Scientist: The target is the conserved domain protein from Turicibacter: MRVKTVDIHSMTVMQAKSFLLQTFNKLEPGIEEVIVIHGFNQGTSLKELVLHEFKHPKIQSKYPSLNSGRTRIFIKS

The starting nanobody is: QVQLQESGGGLVQAGGSLRLSCAVSGSIFSIDEMDWYRQAPGKQRELVASLEGDGTPNYADSVKGRFTITRDNAKNTVYLQMNSLKPEDTAVYYCHALVRLSPDDPYAYRYWGQGTQVTVSS

Predicted complex (target, then binder):
Amino acid sequence: MRVKTVDIHSMTVMQAKSFLLQTFNKLEPGIEEVIVIHGFNQGTSLKELVLHEFKHPKIQSKYPSLNSGRTRIFIKS
Amino acid sequence: QVQLQESGGGLVQAGGSLRLSCAVSGSIFSIDEMDWYRQAPGKQRELVASLEGDGTPNYADSVKGRFTITRDNAKNTVYLQMNSLKPEDTAVYYCHALVRLSPDDPYAYRYWGQGTQVTVSS
């Protein structure tokens, strides 16, 4: 069972939105989870994007991780 | 193939300490994350401690200040030091890892250990 990790912490919100859309559109079958590293120390804009704004048909659910700079996104089987 | 083996569980009185170990065997390139989960009877499995590949530890609120996750890179082994144990800590503890099998693989692979029982008597 495969997990993809992506790091957007240095991107602008606009860059991250485009990057996430491309990432999820190209997501291979059999990926169970995408872990998004977004940070939180220099503002929460990326965290808010990932948790509350970004939508995609492949997403089953989103959970904040124990690390506040990361969000776990579970993929529909 | 990659396997995770927990050890160090047992019976201990409240206020006591235990150290759990999880050894990773098999051919791996790197470890993205090592975690400890626990599952008490009748409850869902819960994440209690996480150690990221860069050595950053994270803890659930219920164990902060009492549990410490560390790693011995030479042995590919992660530890959970559990101090000031309470009866509420009674559970089967599971090691969980996200590992990379080669430097060029864009994916991590998930593995679980078989679990080790921790019982804290009052």
């Amino acid at each position: 069972m495969r997990v993809k990790t992506v790091d957007i912490h240095s991107m602008t919100v606009m860059q991250a939105k485009s990057f996430l859309l491309q990432t999820f559109n190209k997501l291979e079958p059999g990926i169970e989870e995408v872990i998004v590293i977004h940070g939180f120390n220099q503002g929460t804009s990326l965290k808010e994007l990932v948790l509350h704004e970004f939508k995609h048909p492949k997403i089953q659910s989103k959970y904040p991780s124990l690390n506040s700079g990361r969000t776990r996104i579970f993929i529909k089987s | 193939q990659v396997q995770l083996q927990e050890s160090g569980g047992g019976l201990v009185q409240a206020g006591g300490s235990l150290r759990l170990s999880c050894a990773v065997s098999g051919s791996i390139f790197s470890i993205d994350e090592m975690d400890w989960y626990r599952q008490a009877p009748g409850k869902q499995r819960e994440l209690v401690a996480s150690l990221e590949g860069d050595g950053t530890p994270n803890y659930a609120d219920s164990v902060k200040g009492r549990f410490t996750i560390t790693r011995d890179n030479a042995k590919n082994t992660v530890y959970l030091q559990m101090n000031s144990l309470k009866p509420e800590d009674t559970a089967v503890y599971y090691c969980h890892a996200l590992v990379r099998l080669s430097p060029d693989d864009p994916y991590a692979y998930r593995y679980w250990g078989q679990g080790t029982q921790v019982t804290v008597s009052s």

Colleague: Every structure and binding effect here is predicted by computation rather than measured.

Scientist: The first variant changes the binder's Tyr59 to Ala, numbering sequentially along the chain. This CDR2 tyrosine only grazes the target's Leu66. Does predicted binding weaken or strengthen?

Colleague: Neither; it's steady. Alanine grazes Leu66 too, so the ring seems to add little. The starting design remains the current lead.

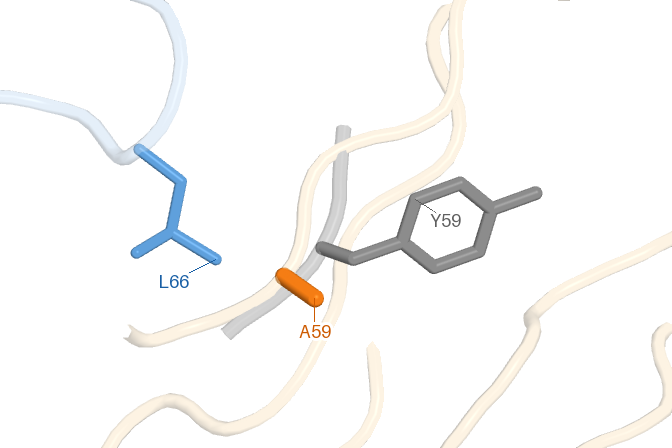
Tyr59 to Ala near the target's Leu66, with the old side chain gray, the new one orange and target residues blue. Dashes in these pictures mark polar contacts in a single prediction; a bond that most other predictions lack is treated as absent in the text.

Scientist: Ser50 in CDR2 also just brushes the target's Leu66. Is Ser50 to Arg a predicted improvement?

Colleague: No, a regression, and the complex can't be modelled with confidence. A long, positive side chain may be hard to accommodate where a small serine sits.

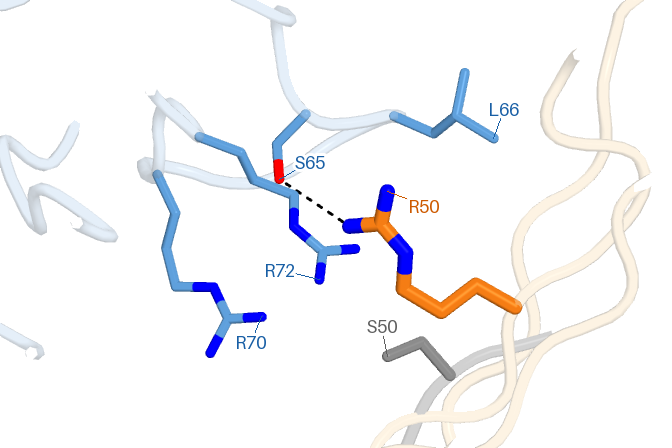
Ser50 to Arg, with the target's Ser65, Leu66, Arg70 and Arg72.

Scientist: Tyr107 in CDR3 rests against the target's Arg2, Lys4, Glu28 and Ile31, and hydrogen-bonds to Glu28. Does Tyr107 to Arg undermine what the current lead does well?

Colleague: Yes, predicted binding drops, and no reliable arrangement emerges. Arginine might suit Glu28, but it probably clashes in charge with Arg2 and Lys4.

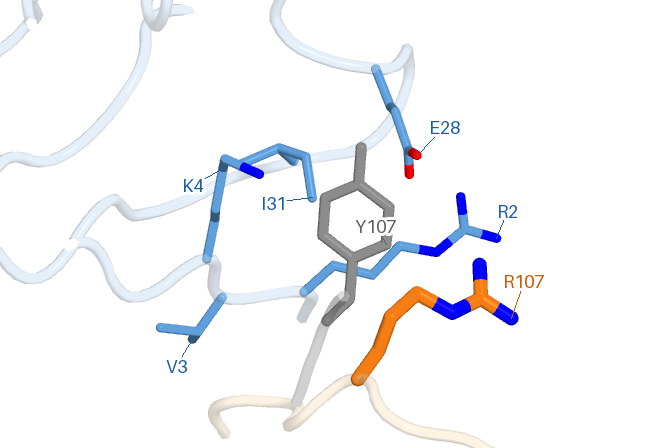
Tyr107 to Arg, with the target's Arg2, Lys4, Glu28 and Ile31.

Scientist: Take Asp32 to Gln in CDR1, Glu52 to Gln in CDR2 and Tyr109 to Arg in CDR3 together. Asp32 has no steady partner. Glu52 lies against the target's Asn67 and Arg70, with a hydrogen bond to the first and a salt bridge to the second, while Tyr109 leans on its Arg2. Is modelled binding weaker or stronger?

Colleague: Stronger, so all three carry forward. Gln32 hydrogen-bonds to the target's Thr5, and Gln52 rests against Arg70 with a hydrogen bond. Arg109 touches Arg2 despite their like charges, and the binder's Arg110 loses a backbone hydrogen bond to the target's Met1. The new bonds may outweigh those costs, but no single mutation can be credited.

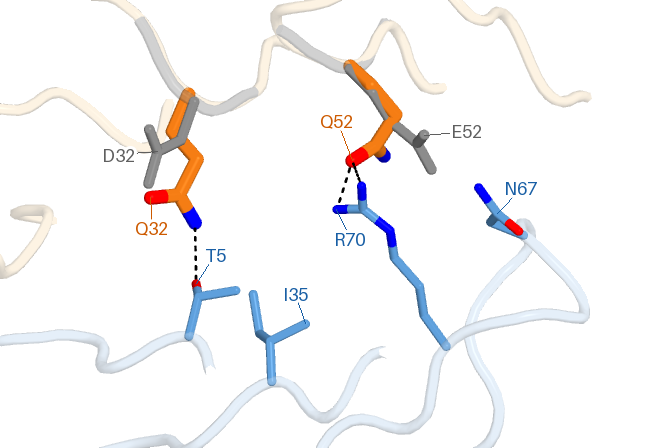
Glu52 to Gln and Asp32 to Gln, with the target's Thr5, Ile35, Asn67 and Arg70.

Scientist: Now combine Tyr59 to Ile, Tyr107 to Arg and Arg109 to Lys. On the target, Tyr59 skims Leu66, Tyr107 covers Arg2, Val3, Lys4, Glu28 and Ile31, and Arg109 meets Arg2. Is this an improvement?

Colleague: No, a large predicted regression, with no dependable placement of the binder. Arg107 is a suspect because it hurts on its own, though the others may contribute.

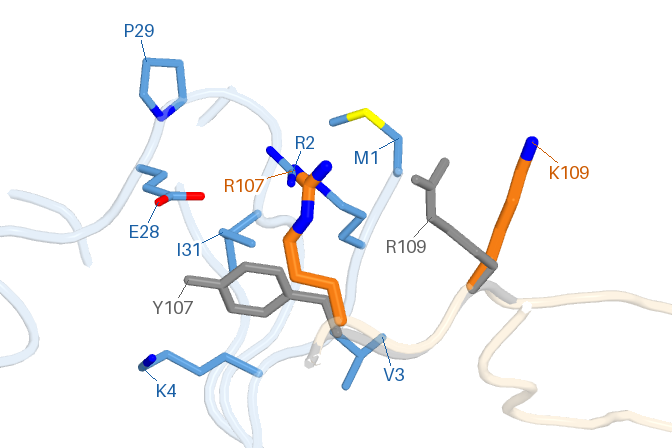
Tyr107 to Arg and Arg109 to Lys, overlaid on the earlier design's pose, with the target's Arg2, Lys4, Glu28 and Ile31.

Scientist: Arg110 in CDR3 forms salt bridges with the target's Glu32 and Glu33, close to its positive Arg72. Does Arg110 to Tyr undermine the current lead?

Colleague: Yes, predicted binding suffers badly, and the binder's position becomes uncertain. A neutral ring cannot pair with the glutamates by charge, which likely explains the loss.

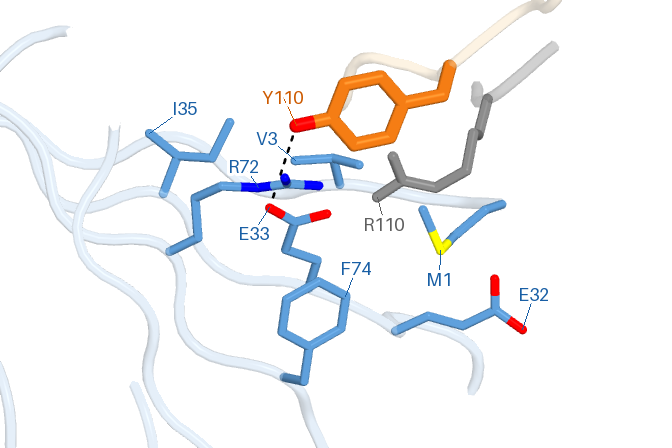
Arg110 to Tyr, with the target's Glu32, Glu33 and Arg72.

Scientist: Consider Tyr107 to Asp. The tyrosine still covers the target's Arg2, Val3, Lys4 and Ile31 and hydrogen-bonds to its Glu28. Does this weaken or strengthen predicted binding?

Colleague: It strengthens it greatly, and this variant becomes the current lead. Asp107 forms salt bridges with Arg2 and Lys4 and nestles against Lys4, while the binder's Arg110 regains its backbone bond to the target's Met1. Matching those positive charges apparently outweighs losing the ring and sitting near the negative Glu28.

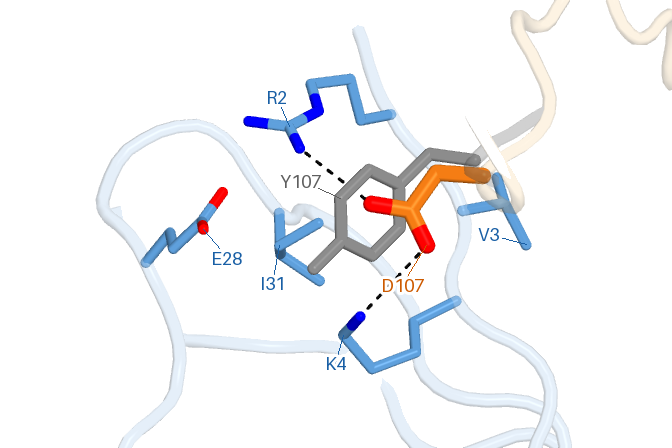
Tyr107 to Asp, with the target's Arg2, Lys4, Glu28 and Ile31.

Scientist: The binder's Arg109 lies against the target's Arg2. Does Arg109 to Thr represent an improvement?

Colleague: Yes, a predicted improvement, and it carries forward. Thr109 makes only glancing contact with the target's Met1 and Arg2, but the binder's Asp105 gains a salt bridge to Arg2, and Asp107 settles against the target's Ile31. Removing a repelling charge probably frees Arg2 to engage the loop's acids.

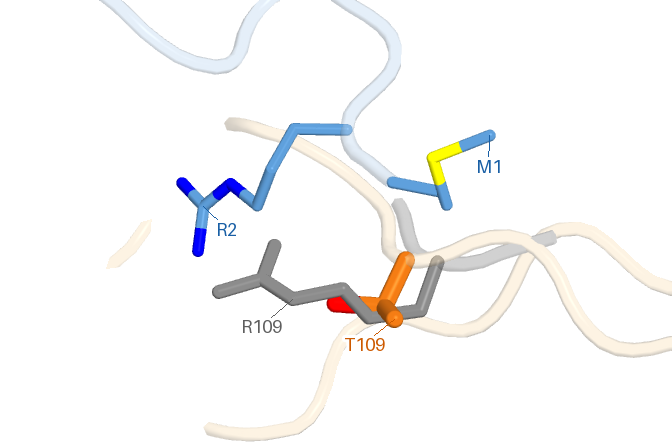
Arg109 to Thr, with the target's Met1 and Arg2.

Scientist: Asp107 now pairs with the target's Arg2 and Lys4 and touches its Ile31, near Glu28. Does Asp107 to Glu undermine that?

Colleague: Yes, computed binding falls sharply. Yet glutamate keeps the same salt bridges and packing, so the contacts don't explain it. Its extra length may strain the fit, but that is a guess.

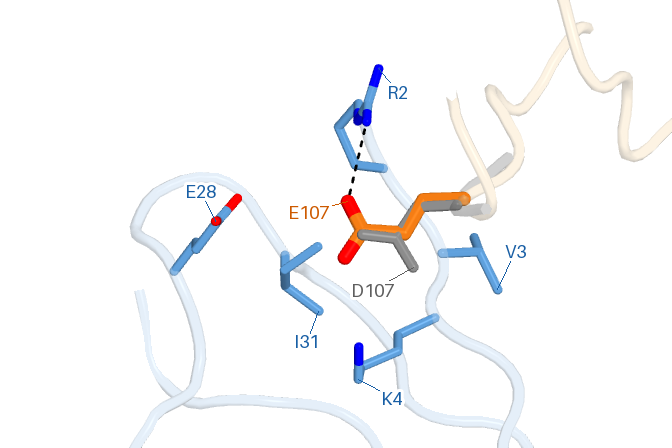
Asp107 to Glu, with the target's Arg2, Lys4, Glu28 and Ile31.

Scientist: The binder's Gln52 rests on the target's Arg70 and hydrogen-bonds to it. Is Gln52 to Arg expected to weaken or strengthen binding?

Colleague: To weaken it greatly, and the modelled complex is unreliable. Arginine would plausibly repel Arg70, and its side chain cannot accept a hydrogen bond as an amide can.

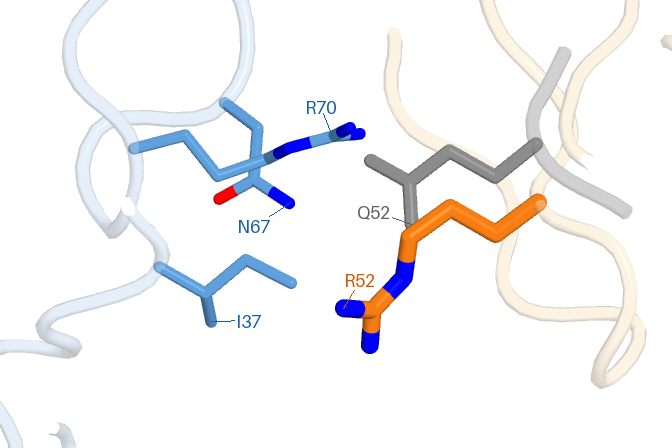
Gln52 to Arg, with the target's Ile37, Asn67 and Arg70.

Scientist: What about Ser50 to Trp, Asp105 to Trp and Asp107 to Met together? Ser50 brushes the target's Leu66, both CDR3 aspartates pair with its Arg2, and Asp107 also pairs with its Lys4. Is this an improvement?

Colleague: No, a steep predicted regression, without a convincing docked structure. Losing both acids is a likely cause, although added bulk could matter too, and the effects can't be separated.

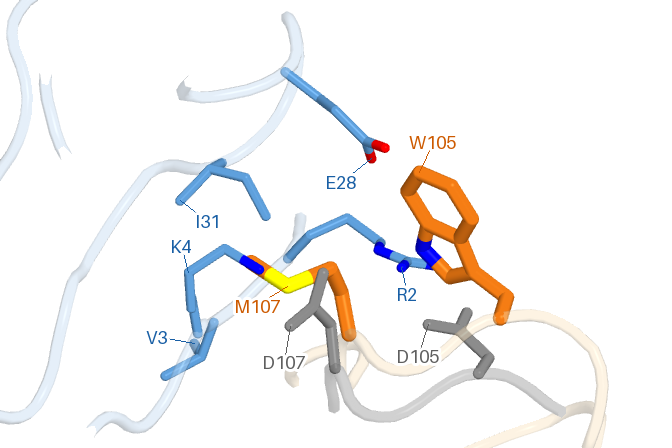
Asp107 to Met and Asp105 to Trp, overlaid on the earlier design's pose, with the target's Arg2, Lys4, Glu28 and Ile31.

Scientist: Asp107 to Tyr restores the original residue where aspartate bridges the target's Arg2 and Lys4. Does it undermine the current lead?

Colleague: Yes, predicted binding is far weaker. The ring again covers the target's Arg2, Val3, Lys4, Glu28 and Ile31, but the salt bridges are gone. A well-placed charge seems worth more here than broad contact.

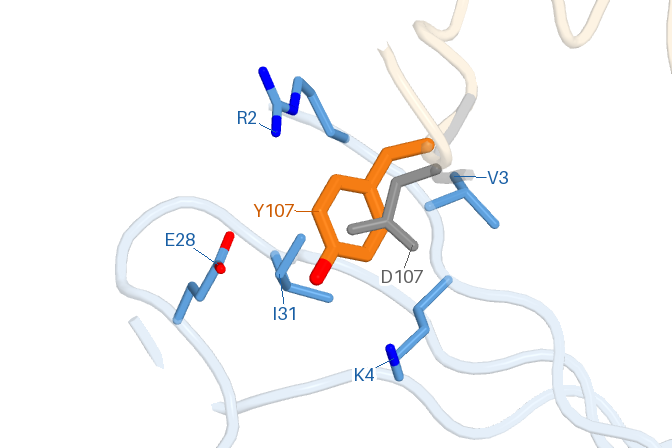
Asp107 to Tyr, with the target's Arg2, Val3, Lys4, Glu28 and Ile31.

Scientist: The binder's Gln32 hydrogen-bonds to the target's Thr5. Does Gln32 to Asn weaken or strengthen modelled binding?

Colleague: Neither; it holds about level, and Gln32 stays. The shorter amide scarcely reaches Thr5, suggesting that this hydrogen bond contributes little.

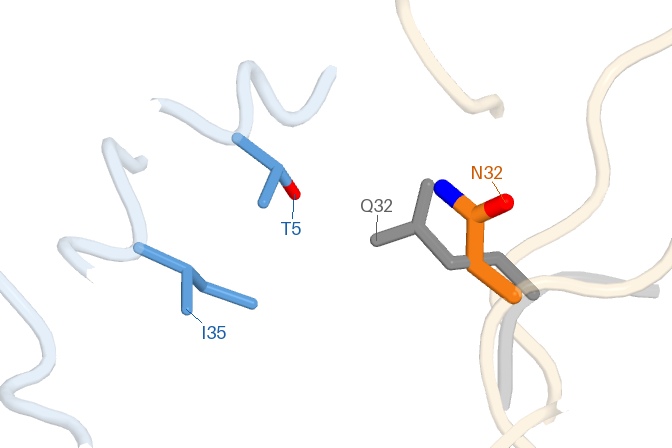
Gln32 to Asn, with the target's Thr5 and Ile35.

Scientist: Arg110 has its backbone bond to the target's Met1 and salt bridges to the target's Glu32 and Glu33. Is Arg110 to Ala an improvement?

Colleague: No, the prediction is a major regression, with no trustworthy binding geometry. Since small alanine and bulky tyrosine both fare badly, the missing positive charge is the likely common cause.

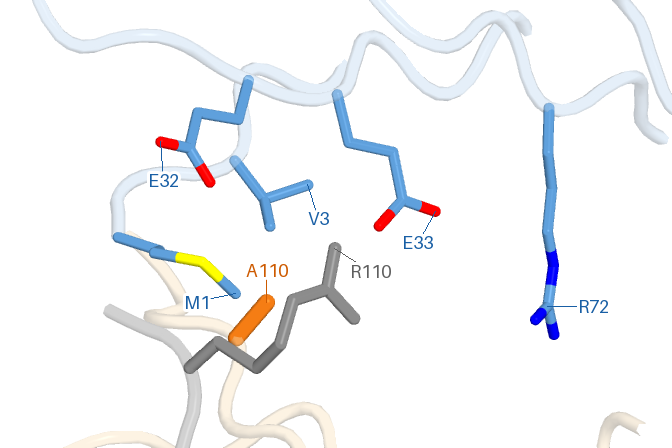
Arg110 to Ala, with the target's Met1, Glu32, Glu33 and Arg72.

Scientist: Ala108 in CDR3 hydrogen-bonds, backbone to backbone, with Val3 in a target strand. Does Ala108 to Glu undermine the current lead?

Colleague: Yes, predicted binding deteriorates greatly, and where the binder sits is unclear. That bond needs no particular side chain, but it draws the chains close, perhaps leaving little room for a larger, charged group.

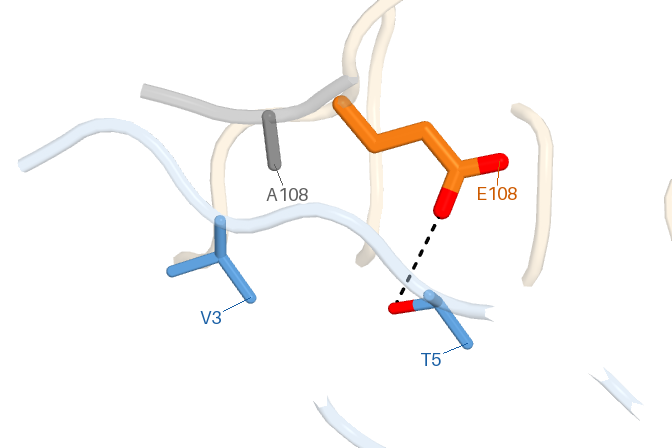
Ala108 to Glu, with the target's Val3 and Thr5.

Scientist: Another variant joins Ser50 to Leu, Tyr59 to Trp and Arg110 to Glu. Ser50 and Tyr59 skim the target's Leu66, while Arg110 engages its Met1, Glu32 and Glu33. Is computed binding weaker or stronger?

Colleague: Much weaker, and the binder docks differently. Leu50 lies against the target's Tyr63 and Phe74, Trp59 has no consistent partner, and Glu110 forms a salt bridge with the target's Arg2. Reversing the charge facing the glutamates may drive the shift, though that mutation isn't isolated.

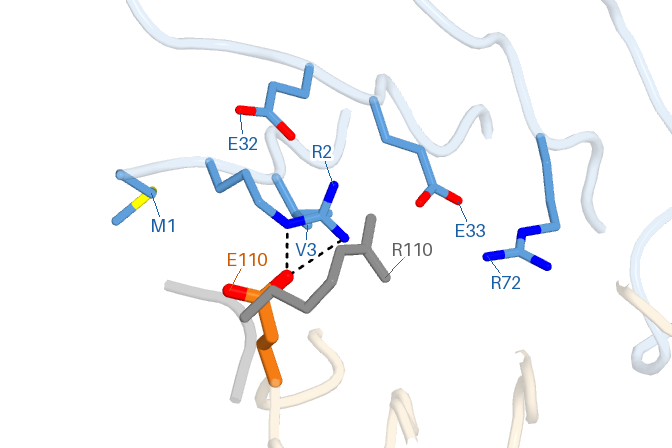
Arg110 to Glu, with the target's Arg2, Glu32, Glu33 and Arg72.

Scientist: Asn58 in CDR2 sits against Leu66 and Asn67 in a target loop. Does Asn58 to Leu represent an improvement?

Colleague: No, a predicted regression. Leucine touches the same residues, but the binder's Gln52 loses its packing against the target's Arg70. The polar asparagine may help position that neighbour.

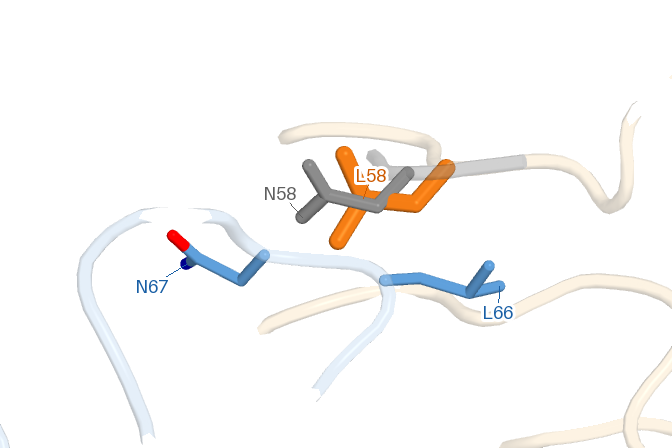
Asn58 to Leu, with the target's Leu66 and Asn67.

Scientist: With Arg110 bonded to the target's Met1, Glu32 and Glu33, does Arg110 to Lys undermine what the current lead does well?

Colleague: No, predicted binding keeps pace, and Arg110 is retained. Lysine preserves the backbone bond and salt bridges, and lies against the target's Val3 and Glu33. A long, positive side chain appears to be what matters.

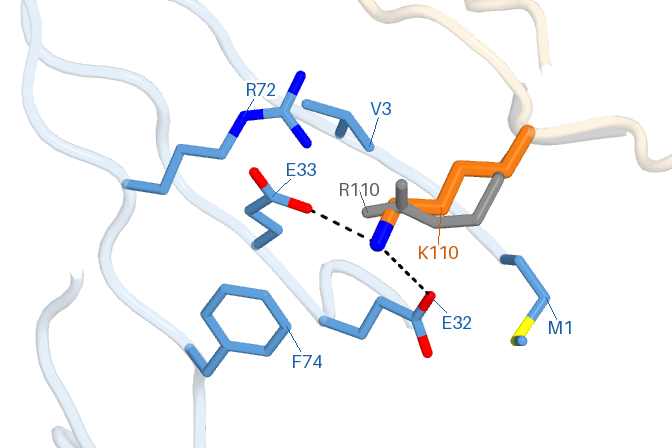
Arg110 to Lys, with the target's Met1, Val3, Glu32 and Glu33.

Scientist: The binder's Asp105 forms a salt bridge with the target's Arg2. Does Asp105 to Glu weaken or strengthen predicted binding?

Colleague: Neither; it's steady, so Asp105 stays. Glutamate makes the same bridge, suggesting more tolerance for length here than at position 107.

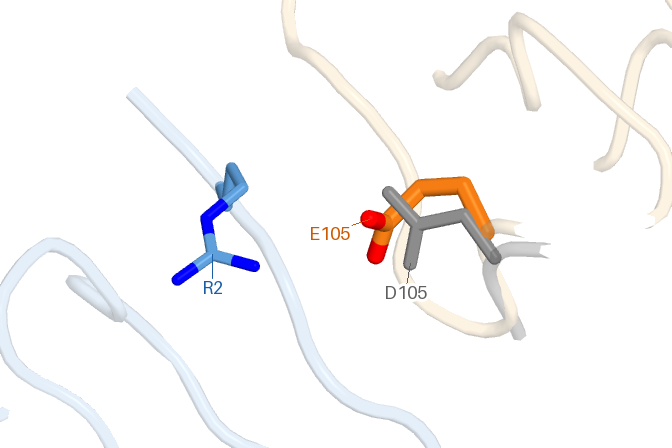
Asp105 to Glu, with the target's Arg2.

Scientist: Which design comes out best overall?

Colleague: The one carrying Asp32 to Gln, Glu52 to Gln, Tyr107 to Asp and Tyr109 to Thr, which is predicted to bind far better than the start: QVQLQESGGGLVQAGGSLRLSCAVSGSIFSIQEMDWYRQAPGKQRELVASLQGDGTPNYADSVKGRFTITRDNAKNTVYLQMNSLKPEDTAVYYCHALVRLSPDDPDATRYWGQGTQVTVSS

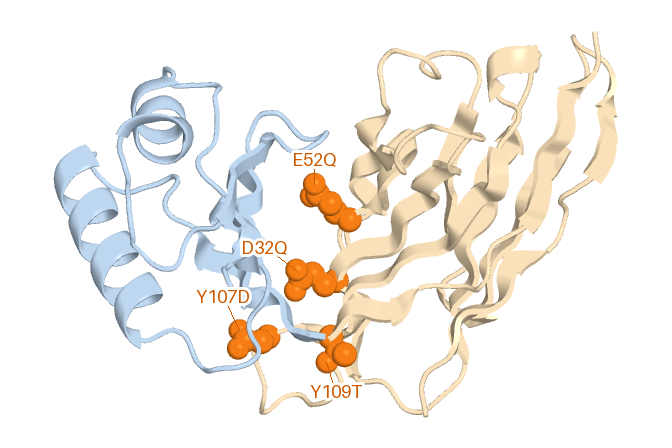
The whole final complex, with the target pale blue, the binder pale orange and side chains that differ from the start as orange spheres.

Scientist: What does this target want from a binder?

Colleague: The predictions favor a CDR3 that pairs its backbone with the target's first strand, through binder positions 108 and 110, and complements the surrounding charges. Position 107 does best with aspartate facing the target's Arg2 and Lys4, where even glutamate falls well short. Position 110 calls for arginine or lysine opposite the target's Glu32 and Glu33. Either acid serves at 105, small alanine suits 108, and neutral threonine beats arginine at 109.

In CDR2, they favor glutamine over arginine at 52, beside the target's Arg70, asparagine over leucine at 58, and a small serine at 50. The binder's Leu47 and Leu98 provide hydrophobic contact with the target's Leu66 and Val3, respectively, though no variant tests them. Binder position 32 accepts either amide, and 59 tolerates alanine.

They argue against arginine at binder positions 50, 52 or 107, glutamate at 108, and any loss of the positive charge at 110.